The target is an Lrp/AsnC family transcriptional regulator from the TACK group of archaea, a family of proteins that bind DNA and regulate genes. The chain used here may be only one domain of it.

Target sequence: MVDVVNAVILIKAVPTKQDELINKIKATENVKKVYPCYGRFDIVAFIEVPDVKEVSLLSLKINSMEGVRSTETLIEA

The binder is a minibinder of 74 residues.

Starting design: SVERAINFLKRVLRKIASDQGLNPEELLSKFSARLKEEIEKEGAKSKREIFKVGRDVIAEVMEEGEKKKAAAAQ

The two are predicted to dock like this:
């Protein structure tokens, strides 16, 4: 049985781009839930992918989006 | 395993709550109770099903915590 990899990407964003980024990230493949947060990070994205390599690729894709300043990734197991 | 999924979700919640200045232990207690209710209600048995329910519960618990914090500040 092939299991999926669960991960969370925590995103620091330029404040004027937060709403735009939330919508863009929600529309991104393999992203299952996105919501704002109000601390050191501005956006939380829940990821479900077929393998761990895809988490890295998605992180790079999000980091390339305009207004994304940095990301931190938490991977299950 | 389902247990690992739940522990990961708790780790995520703790990190976000602490980062936002919320009480992690209070929110973890609320999360645990609500997650148990939702798992039983939905019949969630697999890791995938636990994550589906759990991500929604995290978002709800965090939103409620922020609203309570904002109200107390007024």
């Amino acid at each position: 049985m092939v299991d999926v990899v669960n991960a969370v990407i925590l995103i620091k964003a330029v404040p004027t781009k937060q709403d735009e980024l939330i919508n863009k990230i929600k529309a991104t493949e393999n992203v299952k839930k996105v919501y704002p947060c109000y601390g050191r990070f501005d956006i939380v994205a829940f990821i479900e992918v077929p393998d761990v390599k895809e988490v890295s690729l998605l992180s790079l894709k999000i980091n390339s989006m305009e207004g994304v300043r940095s990301t931190e990734t938490l991977i299950e197991a | 395993s389902v247990e690992r999924a739940i522990n990961f979700l708790k780790r995520v919640l703790r990190k976000i709550a602490s980062d936002q200045g919320l009480n992690p232990e209070e929110l973890l207690s609320k999360f645990s109770a609500r997650l148990k209710e939702e798992i039983e209600k939905e019949g969630a048995k697999s890791k995938r099903e636990i994550f589906k329910v759990g991500r929604d519960v995290i978002a709800e618990v965090m939103e409620e915590g922020e609203k309570k914090k904002a109200a107390a500040a007024q």

Two of the binder's helices, the first and the third, lie against the target's strands and neighboring loops. On helix 1, Phe8 nestles among the target's Ala7, Val8, Leu74, Ile75 and Glu76, while Lys15 forms a salt bridge with Glu72. Asp19 pairs with Arg40, and the side chain of Gln20 hydrogen-bonds to the backbone of Tyr38. On helix 3, Lys47 forms salt bridges with Asp3 and Glu76, Phe51 and Arg55 cover neighboring ground, and Ile58 rests against Tyr35 and Phe46.

The structures are models, and every verdict on binding rests on a computed estimate of the interface, not on a measurement. Each variant is compared with the running best, which at first is the starting design.

## Positions 20, 51 and 55

This variant puts asparagine in place of Gln20, methionine in place of Phe51 and phenylalanine in place of Arg55. Gln20 holds the target's Tyr38, Phe51 touches Asn6 and Glu76, and Arg55 lies along Lys32, Lys33 and Phe46.

Think of the three swaps together as a predicted downgrade to binding; the starting design stays the running best. Asn20 now hydrogen-bonds to the backbone of Gly39 and leaves Tyr38, Met51 keeps only Asn6, and Phe55 keeps only Phe46. One plausible reason is that asparagine is shorter than glutamine and cannot hold the same spot on the loop.

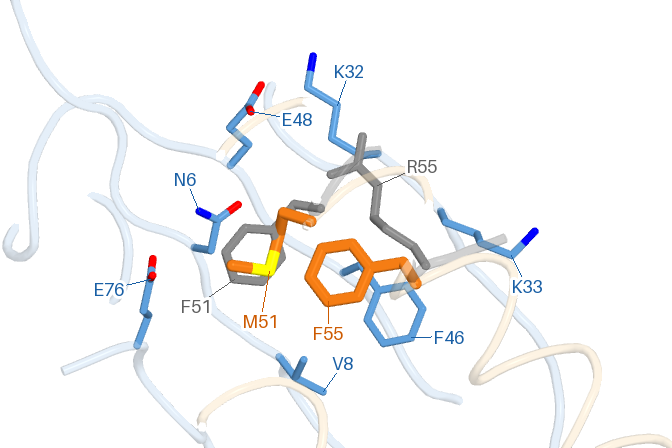
Phenylalanine in place of Arg55 and methionine in place of Phe51, near the target's Asn6, Lys32, Lys33 and Phe46, with the old side chains gray, the new ones orange and the target's residues blue. Each close-up shows one of several predicted models, with close polar atoms joined by dashes; some don't hold up in repeat predictions, and the text doesn't count them.

## Positions 51, 52 and 66

Methionine again replaces Phe51, now with serine in place of Lys52 and histidine in place of Glu66. Lys52 has no steady contact with the target, and Glu66 lies against Tyr38.

With these swaps, the binder likely ranks above the running best, and all three are carried forward. Met51 touches Asn6, His66 stays on Tyr38, and Phe8 gains Asn6. Asp19 loses its hydrogen bonds to the backbone of Arg40 and Phe41, as it also does in the previous variant. The contacts do not explain the gain.

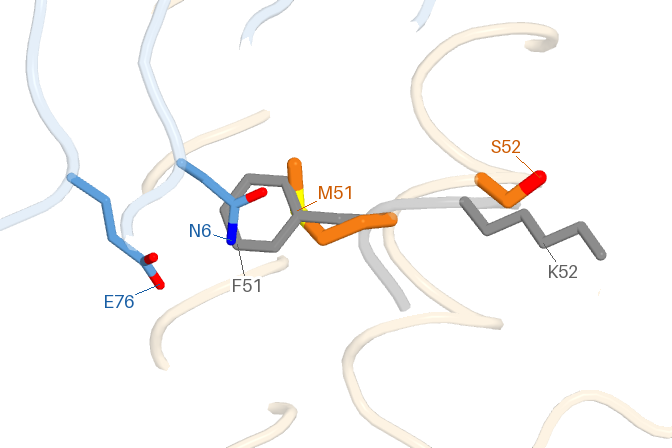
Methionine in place of Phe51 and serine in place of Lys52, with the target's Asn6 and Glu76.

## Positions 16 and 66

Here lysine takes the place of Ile16, which sits against the target's Leu10 and Val44, and aspartate takes the place of His66, which rests on Tyr38.

By the model's reckoning, this variant is a much weaker binder than the running best, which stands. Lys16 still lies along Leu10 and Val44 and gains a salt bridge with Asp42, but it also comes near the like charge of Arg40. Asp66 keeps Tyr38. The likely cost is a charged group set in a greasy spot, though the swap at 66 may share the blame.

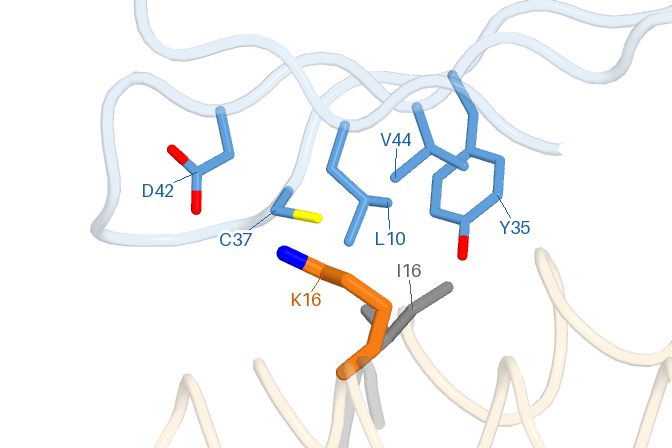
Lysine in place of Ile16, with the target's Leu10, Val44 and Asp42 among the residues drawn.

## Positions 8 and 47

Asparagine replaces Phe8, whose ring touches Asn6, Ala7, Val8, Leu74, Ile75 and Glu76, and tyrosine replaces Lys47, which forms a salt bridge with Glu76.

As far as binding the target goes, the pair is predicted to be strongly detrimental, and the running best is unchanged. The model finds no reliable placement for this variant, so new contacts cannot be read. Asparagine is small and polar, and probably cannot fill the place of a large aromatic ring.

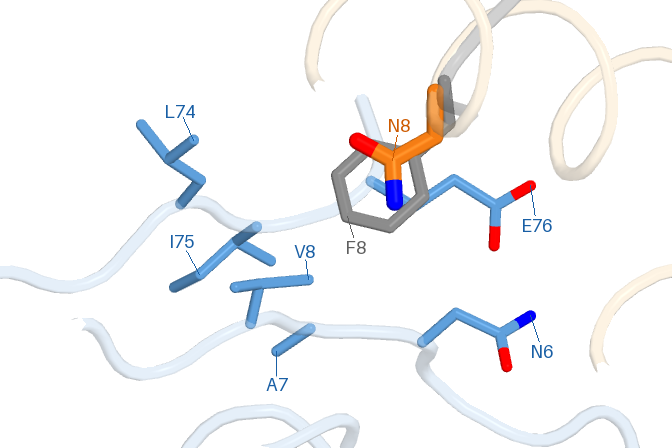
Asparagine in place of Phe8, laid onto the earlier design's pose, with the target's Asn6, Ala7, Val8, Leu74, Ile75 and Glu76.

## Positions 8 and 9

Proline now replaces the same Phe8, and glutamate replaces Leu9, which only grazes the target's Phe46.

Both swaps together appear severely detrimental to predicted binding, and neither is kept. Again the model gives no dependable pose. Proline also lacks the aromatic ring, which is the likelier loss given how little Leu9 touches.

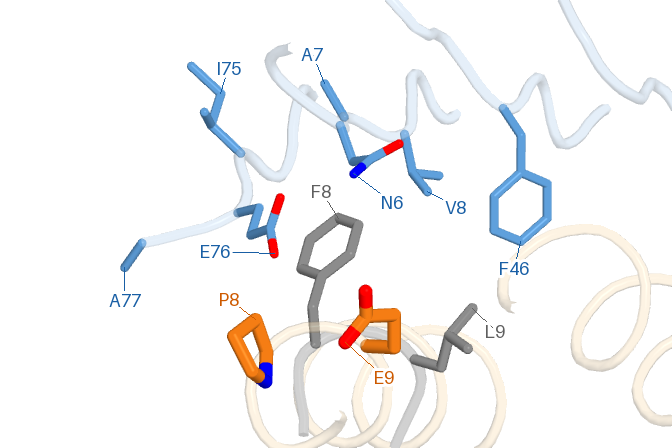
Proline in place of Phe8 and glutamate in place of Leu9, laid onto the earlier design's pose, with the target's Asn6, Ala7, Val8, Phe46 and Ile75 among the residues drawn.

## Positions 19 and 48

Glutamine stands in for Asp19, which forms a salt bridge with the target's Arg40 and touches Phe41. Histidine stands in for Arg48, which forms a salt bridge with the target's Glu48.

This variant is likely to bind the target less avidly than the running best, which is retained. Gln19 still touches Arg40 and Phe41, and His48 hydrogen-bonds to Glu48. Neutral glutamine cannot offer Arg40 an opposite charge, which may be part of the loss.

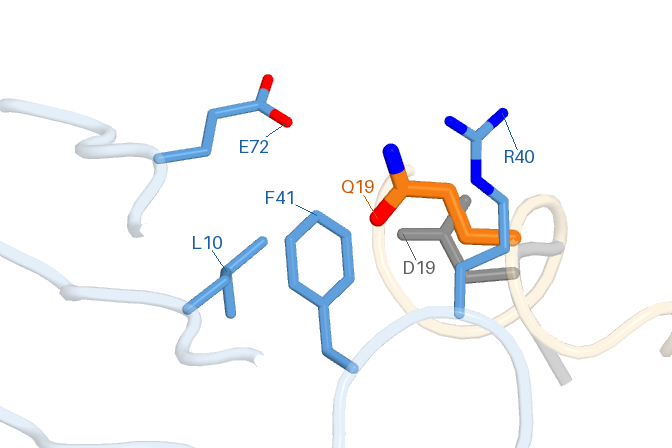
Glutamine in place of Asp19, with the target's Arg40 and Phe41 among the residues drawn.

## Positions 55 and 63

Glutamine replaces Arg55, which lies along Lys32, Lys33 and Phe46, and lysine replaces Glu63, which just reaches Tyr38.

Think of this pair as an upgrade to binding, as predicted; both swaps are carried forward. Gln55 keeps Phe46, and Lys63 settles on Tyr38. Nearby, Ser52 hydrogen-bonds to Lys33 through both its backbone and its side chain, and Asp56 hydrogen-bonds to Tyr35, while Asp19 loses its salt bridge with Arg40. Taking a positive charge away from Lys32 and Lys33 probably helps.

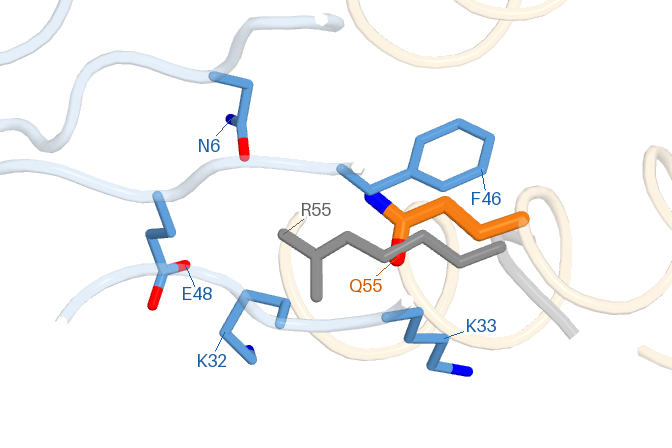
Glutamine in place of Arg55, with the target's Lys32, Lys33 and Phe46 among the residues drawn.

## Positions 20, 52 and 55

Three polar residues change: isoleucine in place of Gln20, tryptophan in place of Ser52 and methionine in place of Gln55. They hold, in turn, Tyr38, Lys33 and Phe46.

With these swaps, the binder likely ranks far below the running best, so none is kept. Ile20 touches Tyr38 and Gly39, Trp52 covers Lys32 and Lys33, and Met55 reaches Val8, Tyr35 and Phe46. Contact area is not lacking, but the hydrogen bonds from positions 20 and 52 are gone, a likely part of the cost.

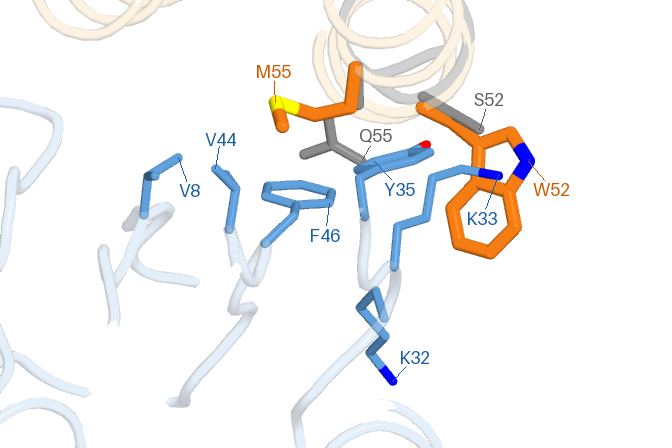
Methionine in place of Gln55 and tryptophan in place of Ser52, with the target's Val8, Lys32, Lys33, Tyr35 and Phe46 among the residues drawn.

## Positions 8, 16 and 55

Tryptophan replaces Phe8 in its pocket, glutamine replaces Ile16, now only brushing Leu10 and Val44, and phenylalanine replaces Gln55 beside Phe46.

By the model's reckoning, this variant is a much weaker binder than the running best, which stands. Trp8 gains a hydrogen bond to the backbone of Ile75 but loses Val8 and Leu74. Gln16 hydrogen-bonds to Tyr35, and Phe55 touches Lys33, Tyr35, Val44 and Phe46. Tryptophan may simply be too large for the place phenylalanine fills, though three swaps came together.

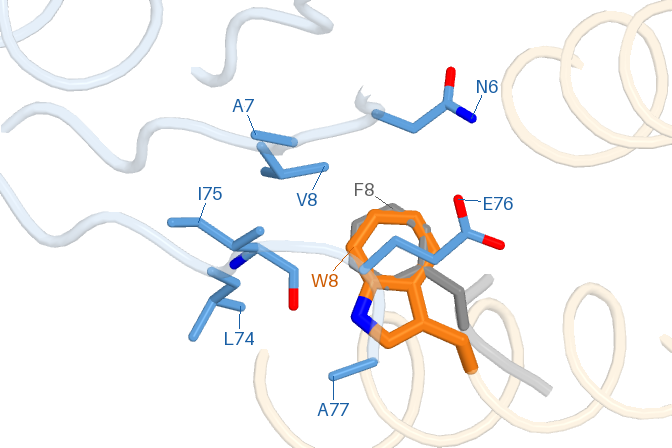
Tryptophan in place of Phe8, with the target's Asn6, Val8, Leu74 and Ile75 among the residues drawn.

## Positions 48 and 58

Glutamine takes the place of Arg48, which forms a salt bridge with the target's Glu48 but sits near the like charge of Lys32. Valine takes the place of Ile58, which rests on Phe46.

As far as binding the target goes, the pair is predicted to be neutral, and the running best stays as it is. Gln48 only skims Glu48, and Val58 keeps Phe46. Losing the attraction to Glu48 may be balanced by losing the repulsion from Lys32.

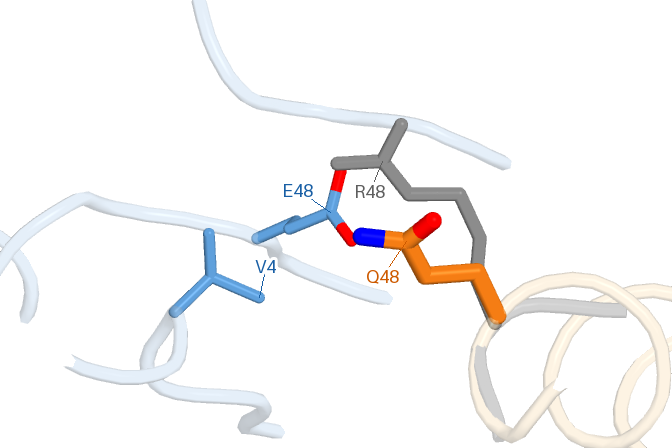
Glutamine in place of the binder's Arg48, with the target's Val4 and Glu48.

## Positions 52 and 63

Glutamine replaces Ser52, which hydrogen-bonds to Lys33, and tyrosine replaces Lys63, which lies on Tyr38.

The two swaps appear detrimental to predicted binding and are not kept. Gln52 merely brushes Lys32 and Lys33, while Tyr63 stays on Tyr38 and Gln55 gains Lys33. The lost hydrogen bonds to Lys33 are the likeliest reason.

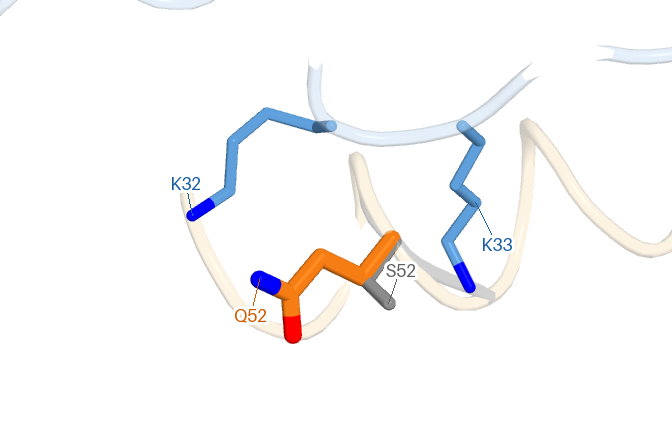
Glutamine in place of Ser52, with the target's Lys32 and Lys33.

## Positions 4, 12 and 20

Lysine replaces Arg4, which forms a salt bridge with Glu76 and hydrogen-bonds to the backbone of Ala77. Glutamine replaces Val12, which sits on Val8, and leucine replaces Gln20, which holds Tyr38.

This variant is likely to bind the target far less avidly than the running best, which is unchanged. No trustworthy pose emerges, so its contacts cannot be judged. Leucine cannot hydrogen-bond through its side chain as Gln20 does, which may contribute.

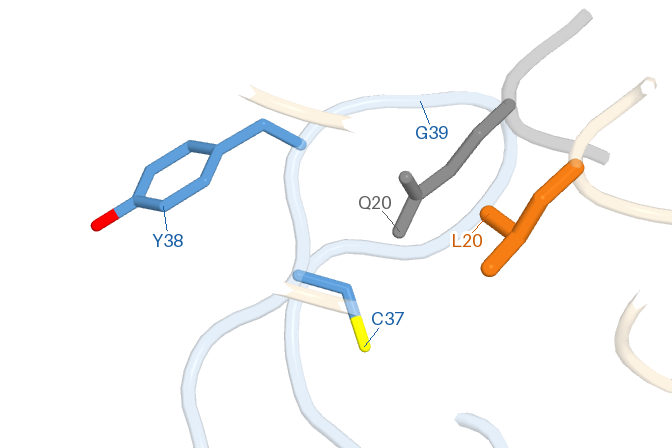
Leucine in place of Gln20, with the target's Cys37, Tyr38 and Gly39.

## Positions 12, 20 and 63

Isoleucine now replaces Val12, arginine replaces Gln20 and tyrosine replaces Lys63.

Think of the trio as a severe downgrade in predicted binding; none of it is carried forward. Yet Ile12 keeps Val8, Arg20 keeps both its touch on Tyr38 and the hydrogen bond to that residue's backbone, and Tyr63 keeps Tyr38. Only the neighboring Met62 lets go of Tyr38. The contacts do not account for so large a drop.

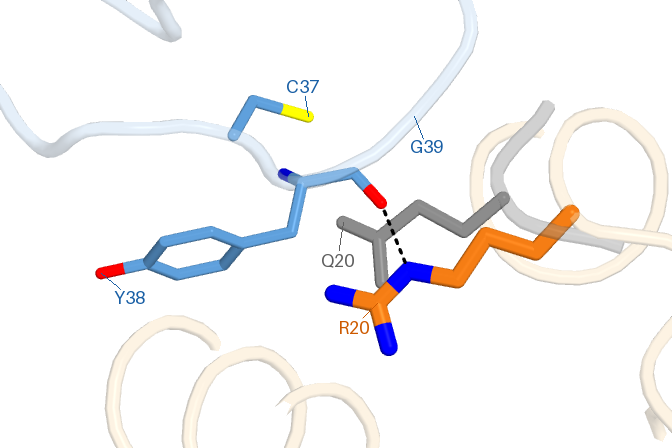
Arginine in place of Gln20, with the target's Cys37, Tyr38 and Gly39.

## Positions 62 and 66

Leucine replaces Met62, which touches Cys37 and Tyr38, and glutamate replaces His66, which rests on Tyr38.

With these swaps, the binder likely ranks below the running best, which is retained. Leu62 has no lasting contact with the target, Glu66 stays on Tyr38, and Lys63 loses it. Leucine's shorter side chain probably fails to reach the loop as methionine does.

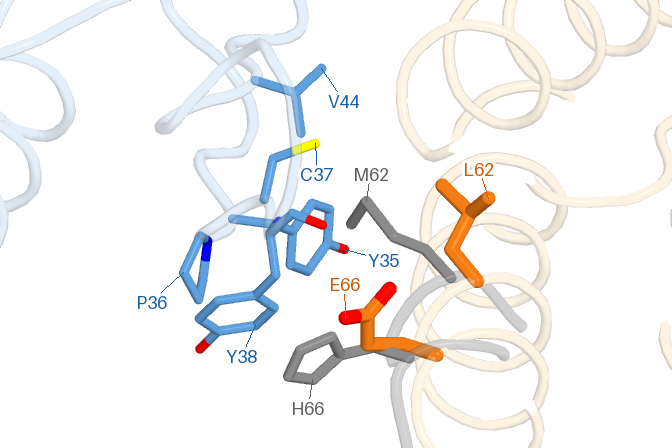
Leucine in place of Met62 and glutamate in place of His66, with the target's Cys37 and Tyr38 among the residues drawn.

## Positions 20 and 56

Phenylalanine replaces Gln20 at Tyr38, and tyrosine replaces Asp56, which forms a salt bridge with Lys33 and hydrogen-bonds to Tyr35.

By the model's reckoning, this variant is a much weaker binder than the running best, and both swaps are dropped. Phe20 touches Tyr38 and Gly39 without the hydrogen bond, and Tyr56 scarcely meets Tyr35. Losing the negative charge that faces Lys33 is a likely part of the cost.

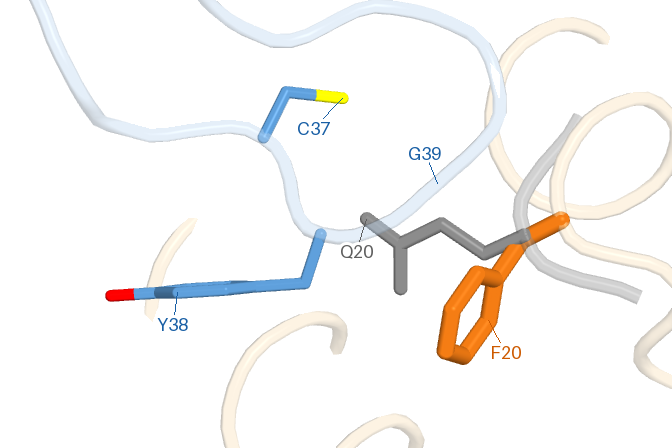
Phenylalanine in place of Gln20, with the target's Cys37, Tyr38 and Gly39.

## Positions 11 and 15

Glutamine replaces Arg11, whose side chain hydrogen-bonds to the backbone of Ile75. Arginine replaces Lys15, which forms a salt bridge with Glu72 and touches Leu10 and Leu74, but lies near the like charge of Arg40.

As far as binding the target goes, the pair is predicted to be beneficial, and both swaps are carried forward. Gln11 only glances off Leu74, while Arg15 keeps Glu72 and Leu74 and is no longer close to Arg40. Keeping the attraction while easing the repulsion may be what helps.

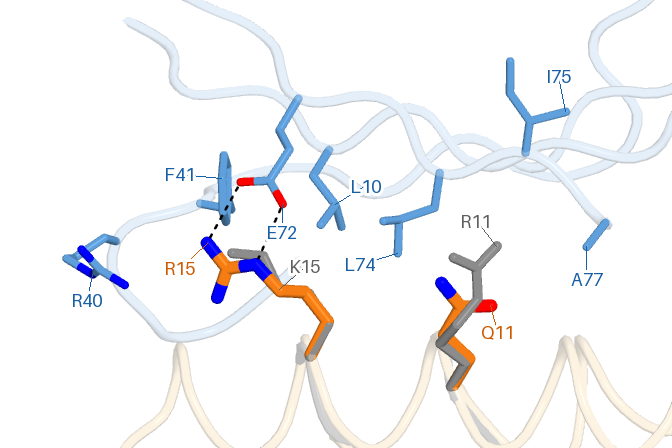
Arginine in place of Lys15 and glutamine in place of Arg11, with the target's Arg40, Glu72, Leu74 and Ile75 among the residues drawn.

## The final design

This last variant is the overall best, predicted to bind far better than the starting design. It differs from the start at positions 11, 15, 51, 52, 55, 63 and 66.

Final design: SVERAINFLKQVLRRIASDQGLNPEELLSKFSARLKEEIEKEGAKSKREIMSVGQDVIAEVMKEGHKKKAAAAQ

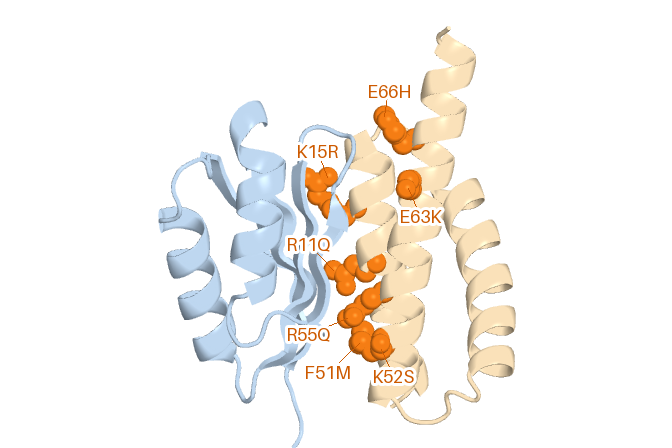
The whole final complex, with the target pale blue, the binder pale orange and the side chains that differ from the start shown as orange spheres.

## What this target wants from a binder

The predictions favor an aromatic side chain of phenylalanine's size at position 8, against the target's Asn6 to Val8 and Leu74 to Glu76. Asparagine, proline and tryptophan all fare far worse there, though always alongside other swaps. Position 16 seems to prefer a greasy residue, since lysine and glutamine both appear in much weaker variants.

At the Tyr38 loop, Gln20 is best left alone: asparagine, isoleucine, leucine, arginine and phenylalanine all come with losses, never tested singly. Met62 and Asp19 also look worth keeping, with the same caution.

Near Lys32 and Lys33, the predictions favor small or polar residues and negative charge: Ser52, Gln55 and Asp56. Bulky or greasy replacements here, and extra positive charge, are best avoided. Toward Glu72, a positive residue at position 15 suits the target, with arginine in the final design. Position 48 looks more forgiving, as glutamine there is part of a neutral pair.

The broader lesson is that more contact does not mean better predicted binding. Greasy bulk at positions 20, 52 and 55 adds or keeps contact, yet it appears only in weaker variants; matched charges and hydrogen bonds seem to matter more there.